Design of a minibinder against a Nocardia minor tail protein

The target is a minor tail protein from Nocardia, or possibly one domain of it.

Target sequence: MPHIFAGANAVLPSGMTKNGNSPMGAANTWATVAAWTADTTAYPGSVVSGDGLRPQSSDGGAQLSAAVVFAGGSMSGNYQARLVVTGTVVAIGAVVTGTSGTMTVTGTASVSPADTVTLEVFSTVQSAWQATVSGGASTYVRIA

Starting binder, 75 residues: MTAREYAEEQFAKGASRAALEQVAADMEELIAGHKAFLRRNEGVLSEKQEREIRRLIEDFRYAKRRTEEYIREHQ

Modelled complex:
């Protein structure tokens, strides 16, 4: 009987989800989103280190994605998210205008288990009026 | 809410003179920041997004003026 090898994914997928709400920081600056829980249910083996997701394996062209749910702004502002691999910005998402919504960002990058993938957010409005990052499974970072 | 609505809420709550002066200063900072944002994202923003941001800037200008007038009227 011939053996059929299903295509194995050489990339070990990883994910993390936001643990609790957090502010975005000063207006017109990029701030790292902190407080993550490894999404080991969907992505076994995922590891959070500090404020970021560690790749489980090396990949010269890893697919990175993130979403940031934000809510509670009192005045309309402009919001962006960006993905950072060990201090290097690798993707910047589209601008979302409003008091609430979802920022998304996708990109491709070289990663290794020595790296940490972090998420940064940007707001044009001050903390007194800006939305906050919403915790929960809809705010996430993924490596695939 | 709009910037003018935010300012009017502060008037209705009886915010202190110092708090209202901070509101006016914050509007000026928002104006400057949004202008810088437009320059930084030139060619990336859609026409609709650009118009929306310019409308926000005008609302900030109005709110600043209204706040300054309110402070003078309640001296």
């Amino acid at each position: 009987m011939p053996h059929i090898f299903a295509g194995a994914n050489a990339v070990l997928p990883s994910g993390m989800t936001k643990n609790g709400n957090s502010p975005m920081g000063a207006a017109n600056t990029w701030a790292t989103v902190a407080a993550w829980t490894a999404d080991t249910t969907a992505y076994p083996g995922s590891v959070v280190s500090g404020d970021g997701l560690r790749p489980q394996s090396s990949d010269g062209g890893a697919q990175l994605s993130a979403a940031v749910v934000f809510a509670g702004g009192s005045m309309s502002g402009n919001y962006q998210a960006r993905l950072v691999v060990t201090g290097t910005v690798v993707a910047i998402g589209a601008v979302v205008t409003g008091t609430s919504g979802t920022m998304t960002v996708t990109g491709t990058a070289s990663v290794s288990p020595a790296d940490t993938v972090t998420l940064e957010v940007f707001s044009t409005v001050q903390s007194a009026w800006q939305a906050t990052v919403s915790g929960g499974a809809s705010t996430y970072v993924r490596i695939a | 809410m709009t910037a003018r609505e935010y300012a009017e809420e502060q008037f209705a709550k009886g915010a202190s003179r110092a708090a209202l002066e901070q509101v006016a200063a914050d509007m000026e900072e928002l104006i400057a920041g949004h202008k810088a944002f437009l320059r930084r994202n030139e060619g990336v923003l859609s026409e609709k997004q650009e118009r929306e941001i310019r409308r926000l800037i005008e609302d900030f200008r109005y709110a600043k003026r209204r706040t300054e007038e309110y402070i003078r009227e309640h001296q």

The site spans target strand residues, including Asn78, Gln80, Thr97 and Phe122, and loops carrying Ser74, Met75, Ser76, Val95, Thr124, Val125, Gln126 and Trp129. Every structure and binding verdict here comes from computation rather than experiment. Each step makes replacements in the incumbent, the best binder so far, and is judged against it.

Step 1. Once p.Ile53Glu is introduced, the binder is predicted to bind more loosely. Ile53, in helix 3, rests against target Asn78, while the variant has no reliable placement. A carboxylate may be costly to shield from water where a hydrocarbon sat. The starting design stays.

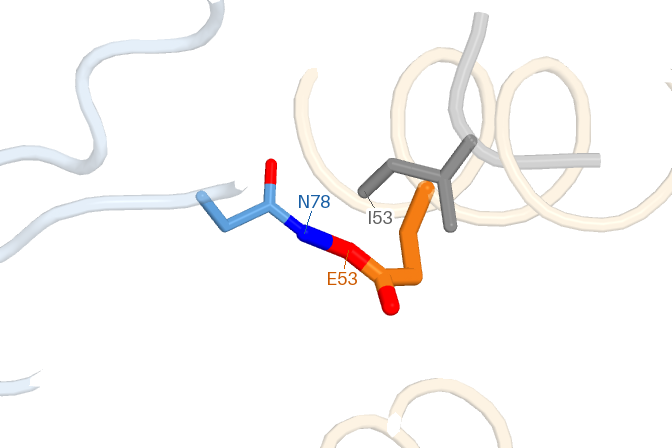
The p.Ile53Glu replacement beside target Asn78, with the old side chain gray, the new one orange and the target blue. Here and below, any dashes link polar atoms that lie close in one sampled model; the text counts only contacts that most of the models share.

Step 2. The change is p.Met1Arg + p.His34Gln, and the computed verdict is destabilizing for binding. Met1 makes a backbone-to-backbone hydrogen bond with target Ser74, and His34 in helix 2 hydrogen-bonds to target Thr124. The variant's position is uncertain, and this step cannot separate the two replacements. The pair is dropped.

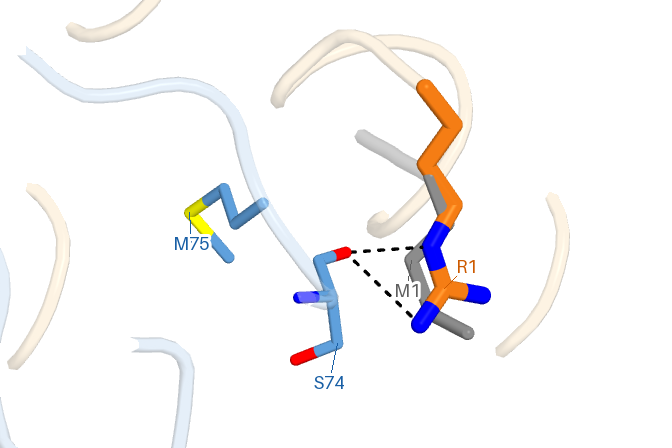
The p.Met1Arg replacement with target Ser74 and Met75.

Step 3. Within the binder, p.His34Tyr decreases predicted affinity. His34 both touches and hydrogen-bonds to target Thr124, but no dependable complex emerges with tyrosine. The larger ring may not fit this space. The incumbent stands.

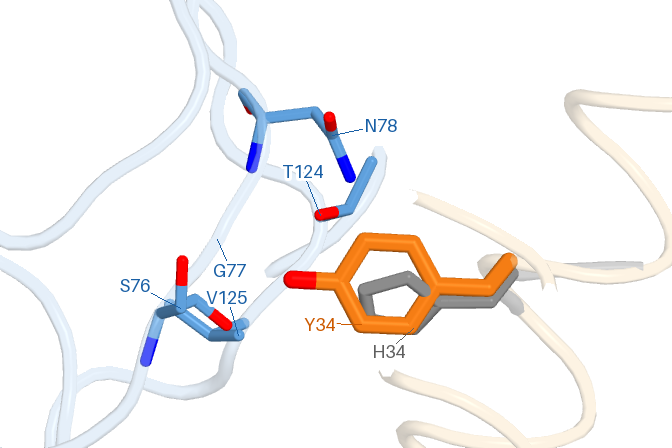
The p.His34Tyr variant overlaid on the earlier pose, with target Ser76, Asn78 and Thr124.

Step 4. With p.Phe37Val + p.Ile53His, the binder is expected to grip the target worse. Phe37 in helix 2 lies across target Asn78, Val95, Phe122 and Thr124, and Ile53 also meets Asn78. The new contacts are unresolved. Valine probably covers less of this patch, though the more polar histidine could also contribute. Neither is kept.

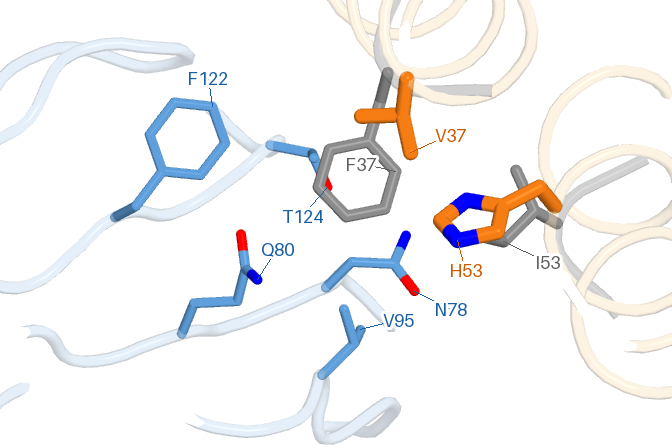
The p.Phe37Val + p.Ile53His variant overlaid on the earlier pose, with target Asn78, Val95, Phe122 and Thr124.

Step 5. For mutant p.Asp26Asn, modelled binding is diminished. Asp26 in helix 2 sits against target Gln126 and Trp129, and the variant cannot be placed with confidence. Asparagine keeps the size but removes the charge, which suggests that charge matters, although the contacts do not show why. Asp26 stays.

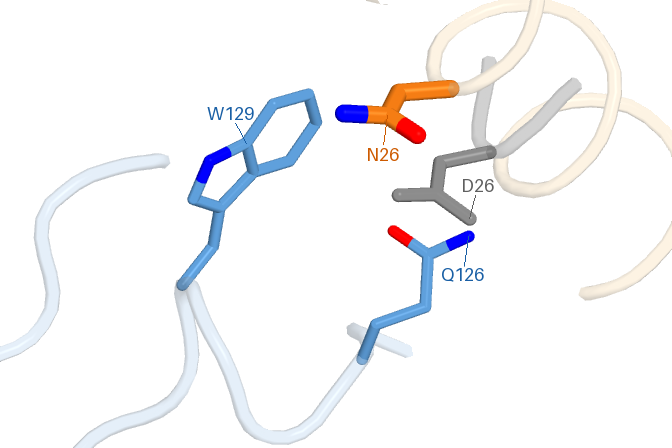
The p.Asp26Asn replacement with target Gln126 and Trp129.

Step 6. Once p.Tyr6Ile is introduced, the binder is predicted to bind much more tightly. In helix 1, isoleucine meets target Met75 and Trp129, as tyrosine did. The differences appear in helix 2: Leu30 now also reaches target Met75 and Gln126, and Asp26 trades its packing against Gln126 for a backbone hydrogen bond. The smaller hydrophobic side chain plausibly lets that helix settle closer. This variant becomes the incumbent.

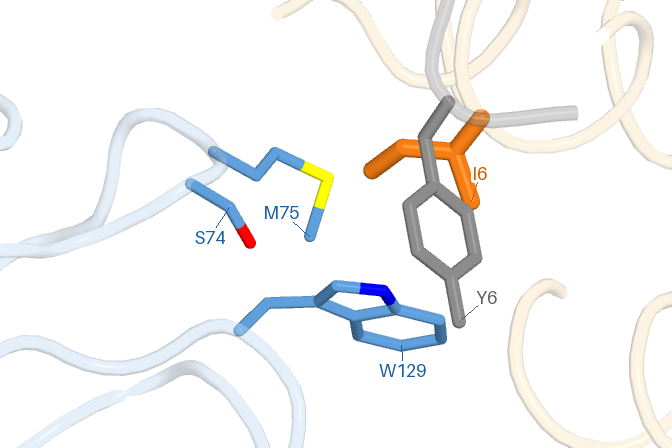
The p.Tyr6Ile replacement with target Ser74, Met75 and Trp129.

Step 7. The change is p.Val44Gln + p.Ile57Leu, and the computed verdict is stabilizing for binding. Neither loop position 44 nor helix 3 position 57 touches the target consistently, before or after, so contacts do not explain the gain. A more polar loop and a better helix former might support the binder's own fold. Both are carried forward.

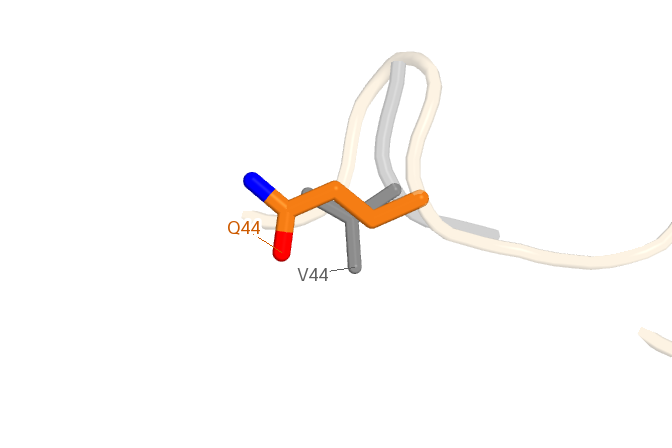
The p.Val44Gln replacement, with no target residue near enough to draw.

Step 8. Within the binder, p.Phe37Tyr sharply decreases predicted affinity. Phenylalanine nestles among target Asn78, Val95, Phe122 and Thr124, whereas tyrosine yields no trustworthy arrangement. Only a hydroxyl is added, so the ring's tip may lack either room or a polar partner. Phe37 is retained.

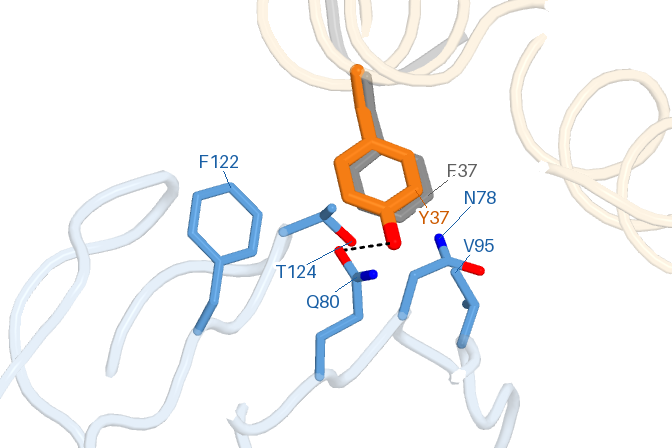
The p.Phe37Tyr replacement with target Asn78, Gln80, Val95, Phe122 and Thr124.

Step 9. With p.His34Phe + p.Ile53Met, the binder is expected to grip far worse. The original residues contact target Thr124 and Asn78, respectively, and where their substitutes sit is unclear. Phenylalanine brings a larger ring with no hydrogen-bonding group, and methionine a more flexible chain. Either could be responsible, and both are discarded.

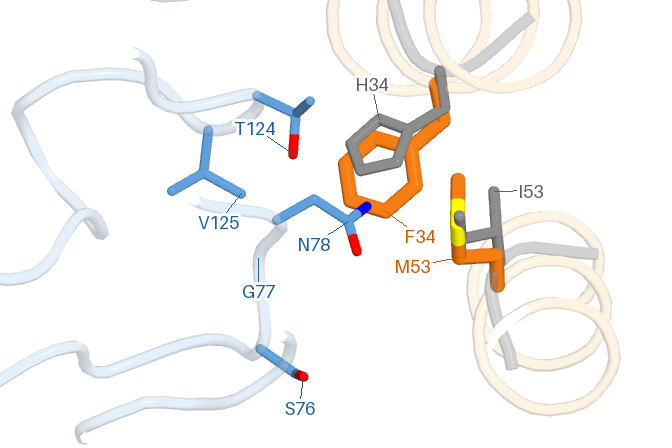
The p.His34Phe + p.Ile53Met replacements with target Ser76, Asn78 and Thr124.

Step 10. For mutant p.Gly33Gln, modelled binding is greatly diminished. Gly33 in helix 2 only grazes target Asn28, and the variant finds no convincing fit. Having no side chain here may be what lets the helix approach the target loops. Glycine stays.

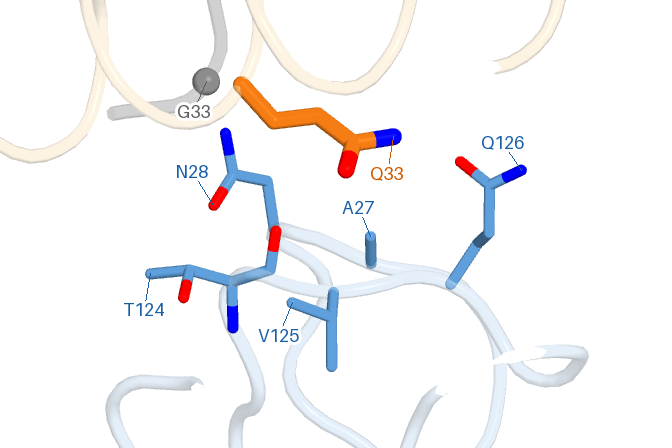
The p.Gly33Gln replacement with target Ala27, Asn28, Thr124, Val125 and Gln126.

Step 11. Once p.Leu30Tyr + p.Asn41Gln is introduced, the binder is predicted to bind much more loosely. Along helix 2, Leu30 fits among target Met75, Val125, Gln126 and Trp129, while Asn41 just brushes target Gln80 and Val95. The variant's geometry is unsettled. Tyrosine may crowd the largely hydrophobic patch, but its effect is not isolated. The incumbent holds.

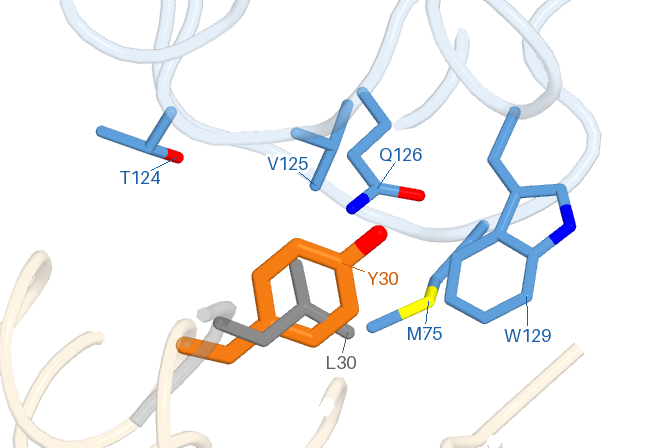
The p.Leu30Tyr replacement with target Met75, Val125, Gln126 and Trp129.

Step 12. The change is p.His34Gln, and the computed verdict is stabilizing for binding. Glutamine hydrogen-bonds to target Asn78, where histidine bonded to Thr124. Binder Phe37, Glu52 and Leu56 also gain packing against target Gln80, Thr97 and Ser76, respectively. A slim, flexible amide seems to suit this polar spot better than the rings tried. The loss in step 2 may therefore reflect p.Met1Arg, although the rest of the binder has also changed since. Gln34 joins the incumbent.

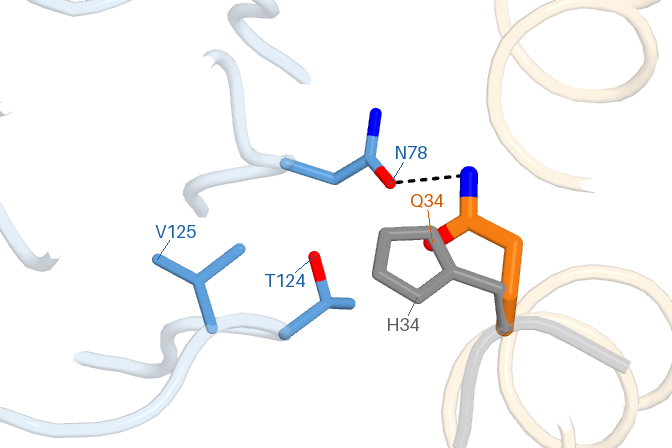
The p.His34Gln replacement with target Asn78, Thr124 and Val125.

Step 13. Within the binder, p.Leu30Phe + p.Leu56Arg greatly decreases predicted affinity. Phe30 keeps target Val125 and adds Thr124, but gives up Met75, Gln126 and Trp129. Arg56 in helix 3 stays against target Ser76 and adds a hydrogen bond to Asn78. Elsewhere, binder Gln34 gains a bond to target Thr124, and binder Phe60 meets Trp129. However, binder Glu29 loses its bond to target Gln126, and the packing recently gained on target Gln80 and Thr97 disappears. The new contacts apparently cannot make up for those lost. Neither replacement is kept.

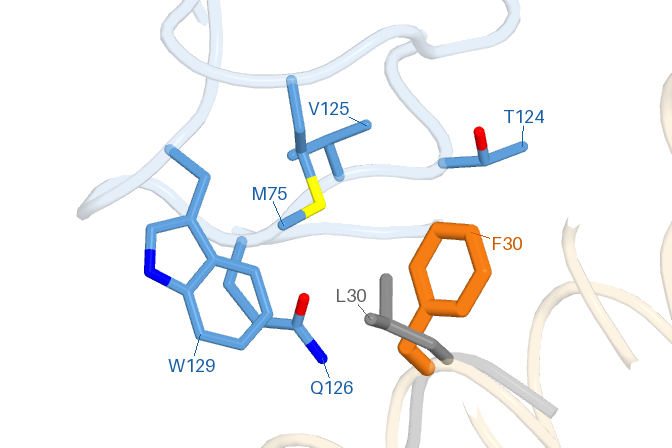
The p.Leu30Phe replacement with target Met75, Thr124, Val125, Gln126 and Trp129.

Step 14. With p.Phe37Leu, the binder is expected to grip far worse. Leucine still touches target Asn78 and Thr124 but no longer reaches Gln80, Val95 or Phe122. Binder Gln34 gains a hydrogen bond to target Thr124, while binder Glu52 leaves Thr97. Hydrophobicity alone appears insufficient without the breadth of the phenyl ring. Phe37 stays.

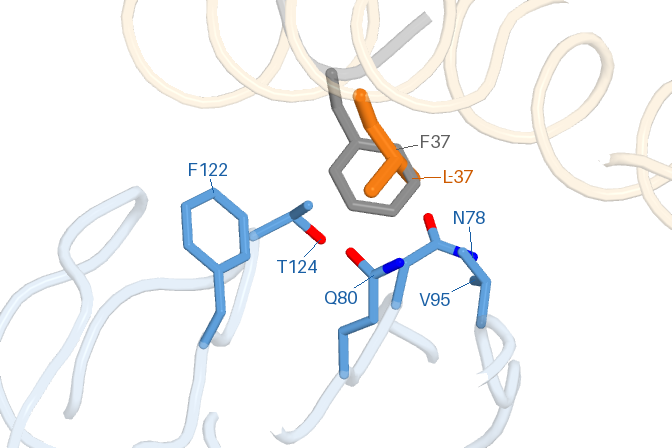
The p.Phe37Leu replacement with target Asn78, Gln80, Val95, Phe122 and Thr124.

Step 15. For mutant p.Leu30Ile, modelled binding is strongly diminished. Leucine contacts target Met75, Val125, Gln126 and Trp129, while its isomer leaves the complex poorly defined. Branching nearer the backbone may spoil the fit or strain the helix. Together with the variants bearing aromatic rings here, this suggests a need for leucine's particular shape. The incumbent is unchanged.

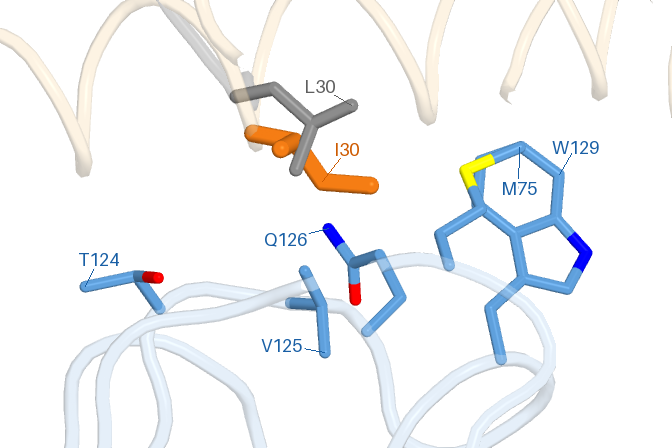
The p.Leu30Ile replacement with target Met75, Val125, Gln126 and Trp129.

Step 16. Once p.Glu29Asn is introduced, the binder is predicted to bind more loosely. Glu29 in helix 2 leans on target Gln126 and hydrogen-bonds to it, but asparagine makes no lasting contact. Binder Asp26 and Leu30 also lose hold of Gln126. The longer, charged glutamate may keep that residue positioned for its neighbours. Glu29 is retained.

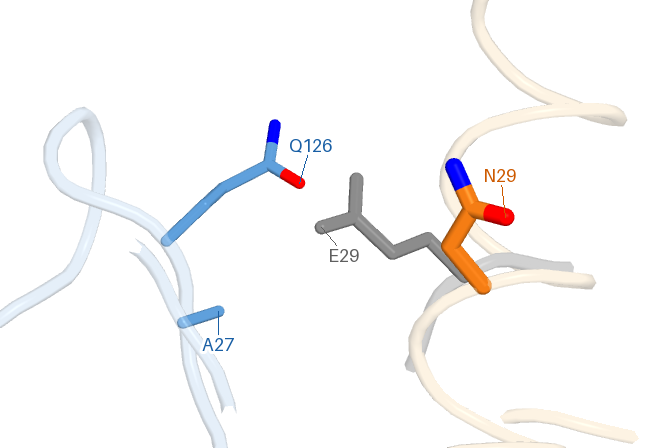
The p.Glu29Asn replacement with target Ala27 and Gln126.

Step 17. The change is p.Glu29Asp + p.Gln49Met, and the computed verdict is strongly destabilizing for binding. Glu29 hydrogen-bonds to target Gln126, and Gln49 in helix 3 to the backbone of target Val95. No clear binding mode emerges for the variant. Aspartate keeps the charge but may fall short, and methionine lacks the amide, so both bonds could be at risk. The pair is dropped.

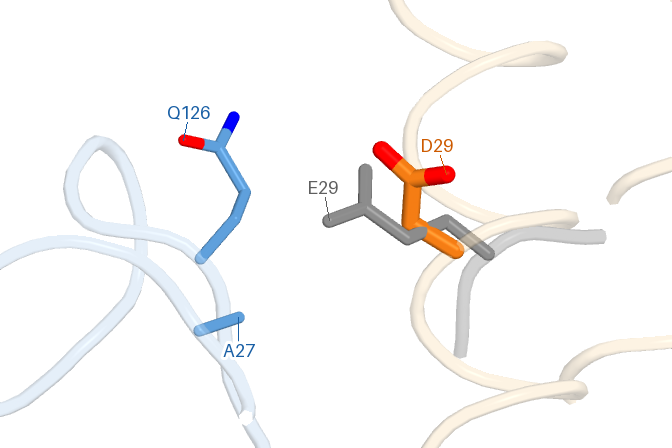
The p.Glu29Asp replacement with target Ala27 and Gln126.

Step 18. The predicted binding change for p.Glu52Asn is a large decrease. Glu52 in helix 3 lies against target Thr97, whereas asparagine has no persistent partner, and binder Gln49 loses its bond to the target Val95 backbone. Glutamate's reach may help seat this stretch of helix. The incumbent remains.

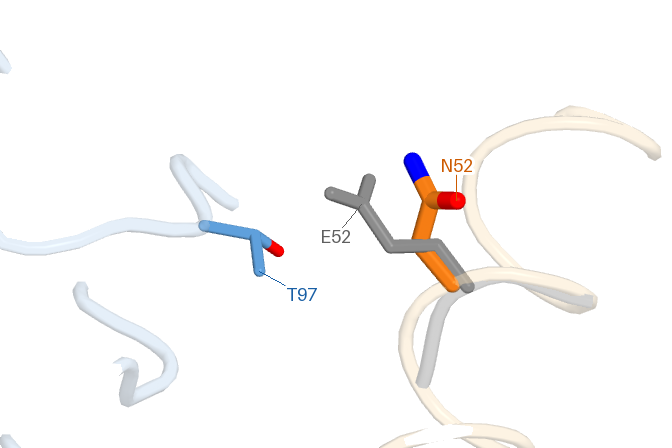
The p.Glu52Asn replacement with target Thr97.

The best design is the incumbent from step 12, carrying p.Tyr6Ile + p.His34Gln + p.Val44Gln + p.Ile57Leu. It is predicted to bind far better than the starting binder, and its interface is modelled with confidence.

Final sequence: MTAREIAEEQFAKGASRAALEQVAADMEELIAGQKAFLRRNEGQLSEKQEREIRRLLEDFRYAKRRTEEYIREHQ

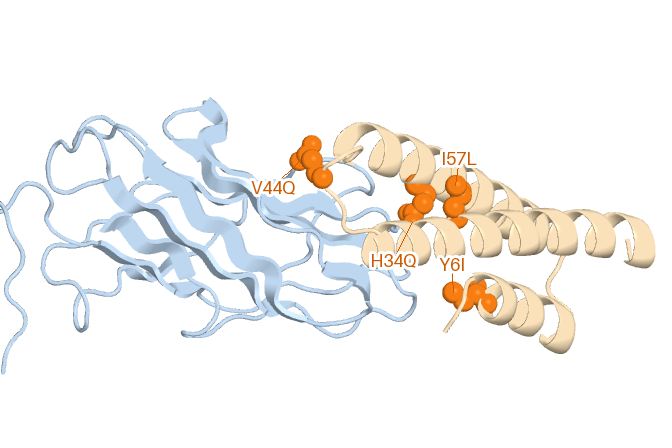
The whole final complex, with the target pale blue, the binder pale orange and the side chains that differ from the start as orange spheres.

The predictions favor a binder whose helix 2 covers two largely hydrophobic patches with closely matched side chains. Binder Leu30, supported by a compact Ile6 from helix 1, fits the patch around target Met75 and Trp129. Binder Phe37 spreads a plain phenyl ring over target Val95, Phe122 and their neighbours. Between these anchors, the models prefer a tiny Gly33 and a flexible Gln34 that bonds to target Asn78.

Around this core, the favored binder offers polar groups of the right reach: Asp26 and Glu29 toward target Gln126, Arg40 and Asn41 toward target Gln80, Gln49 toward the target Val95 backbone, and Glu52 against target Thr97. Binder Ile53 is best left alone, though only glutamate was tried there on its own.

The predictions argue against isoleucine at binder position 30, added bulk at 33, large rings at 34, a hydroxyl or a smaller side chain at 37, and asparagine in place of the acids at 26, 29 and 52. Aromatic rings at 30 also look unfavorable, though they were tried only alongside other replacements.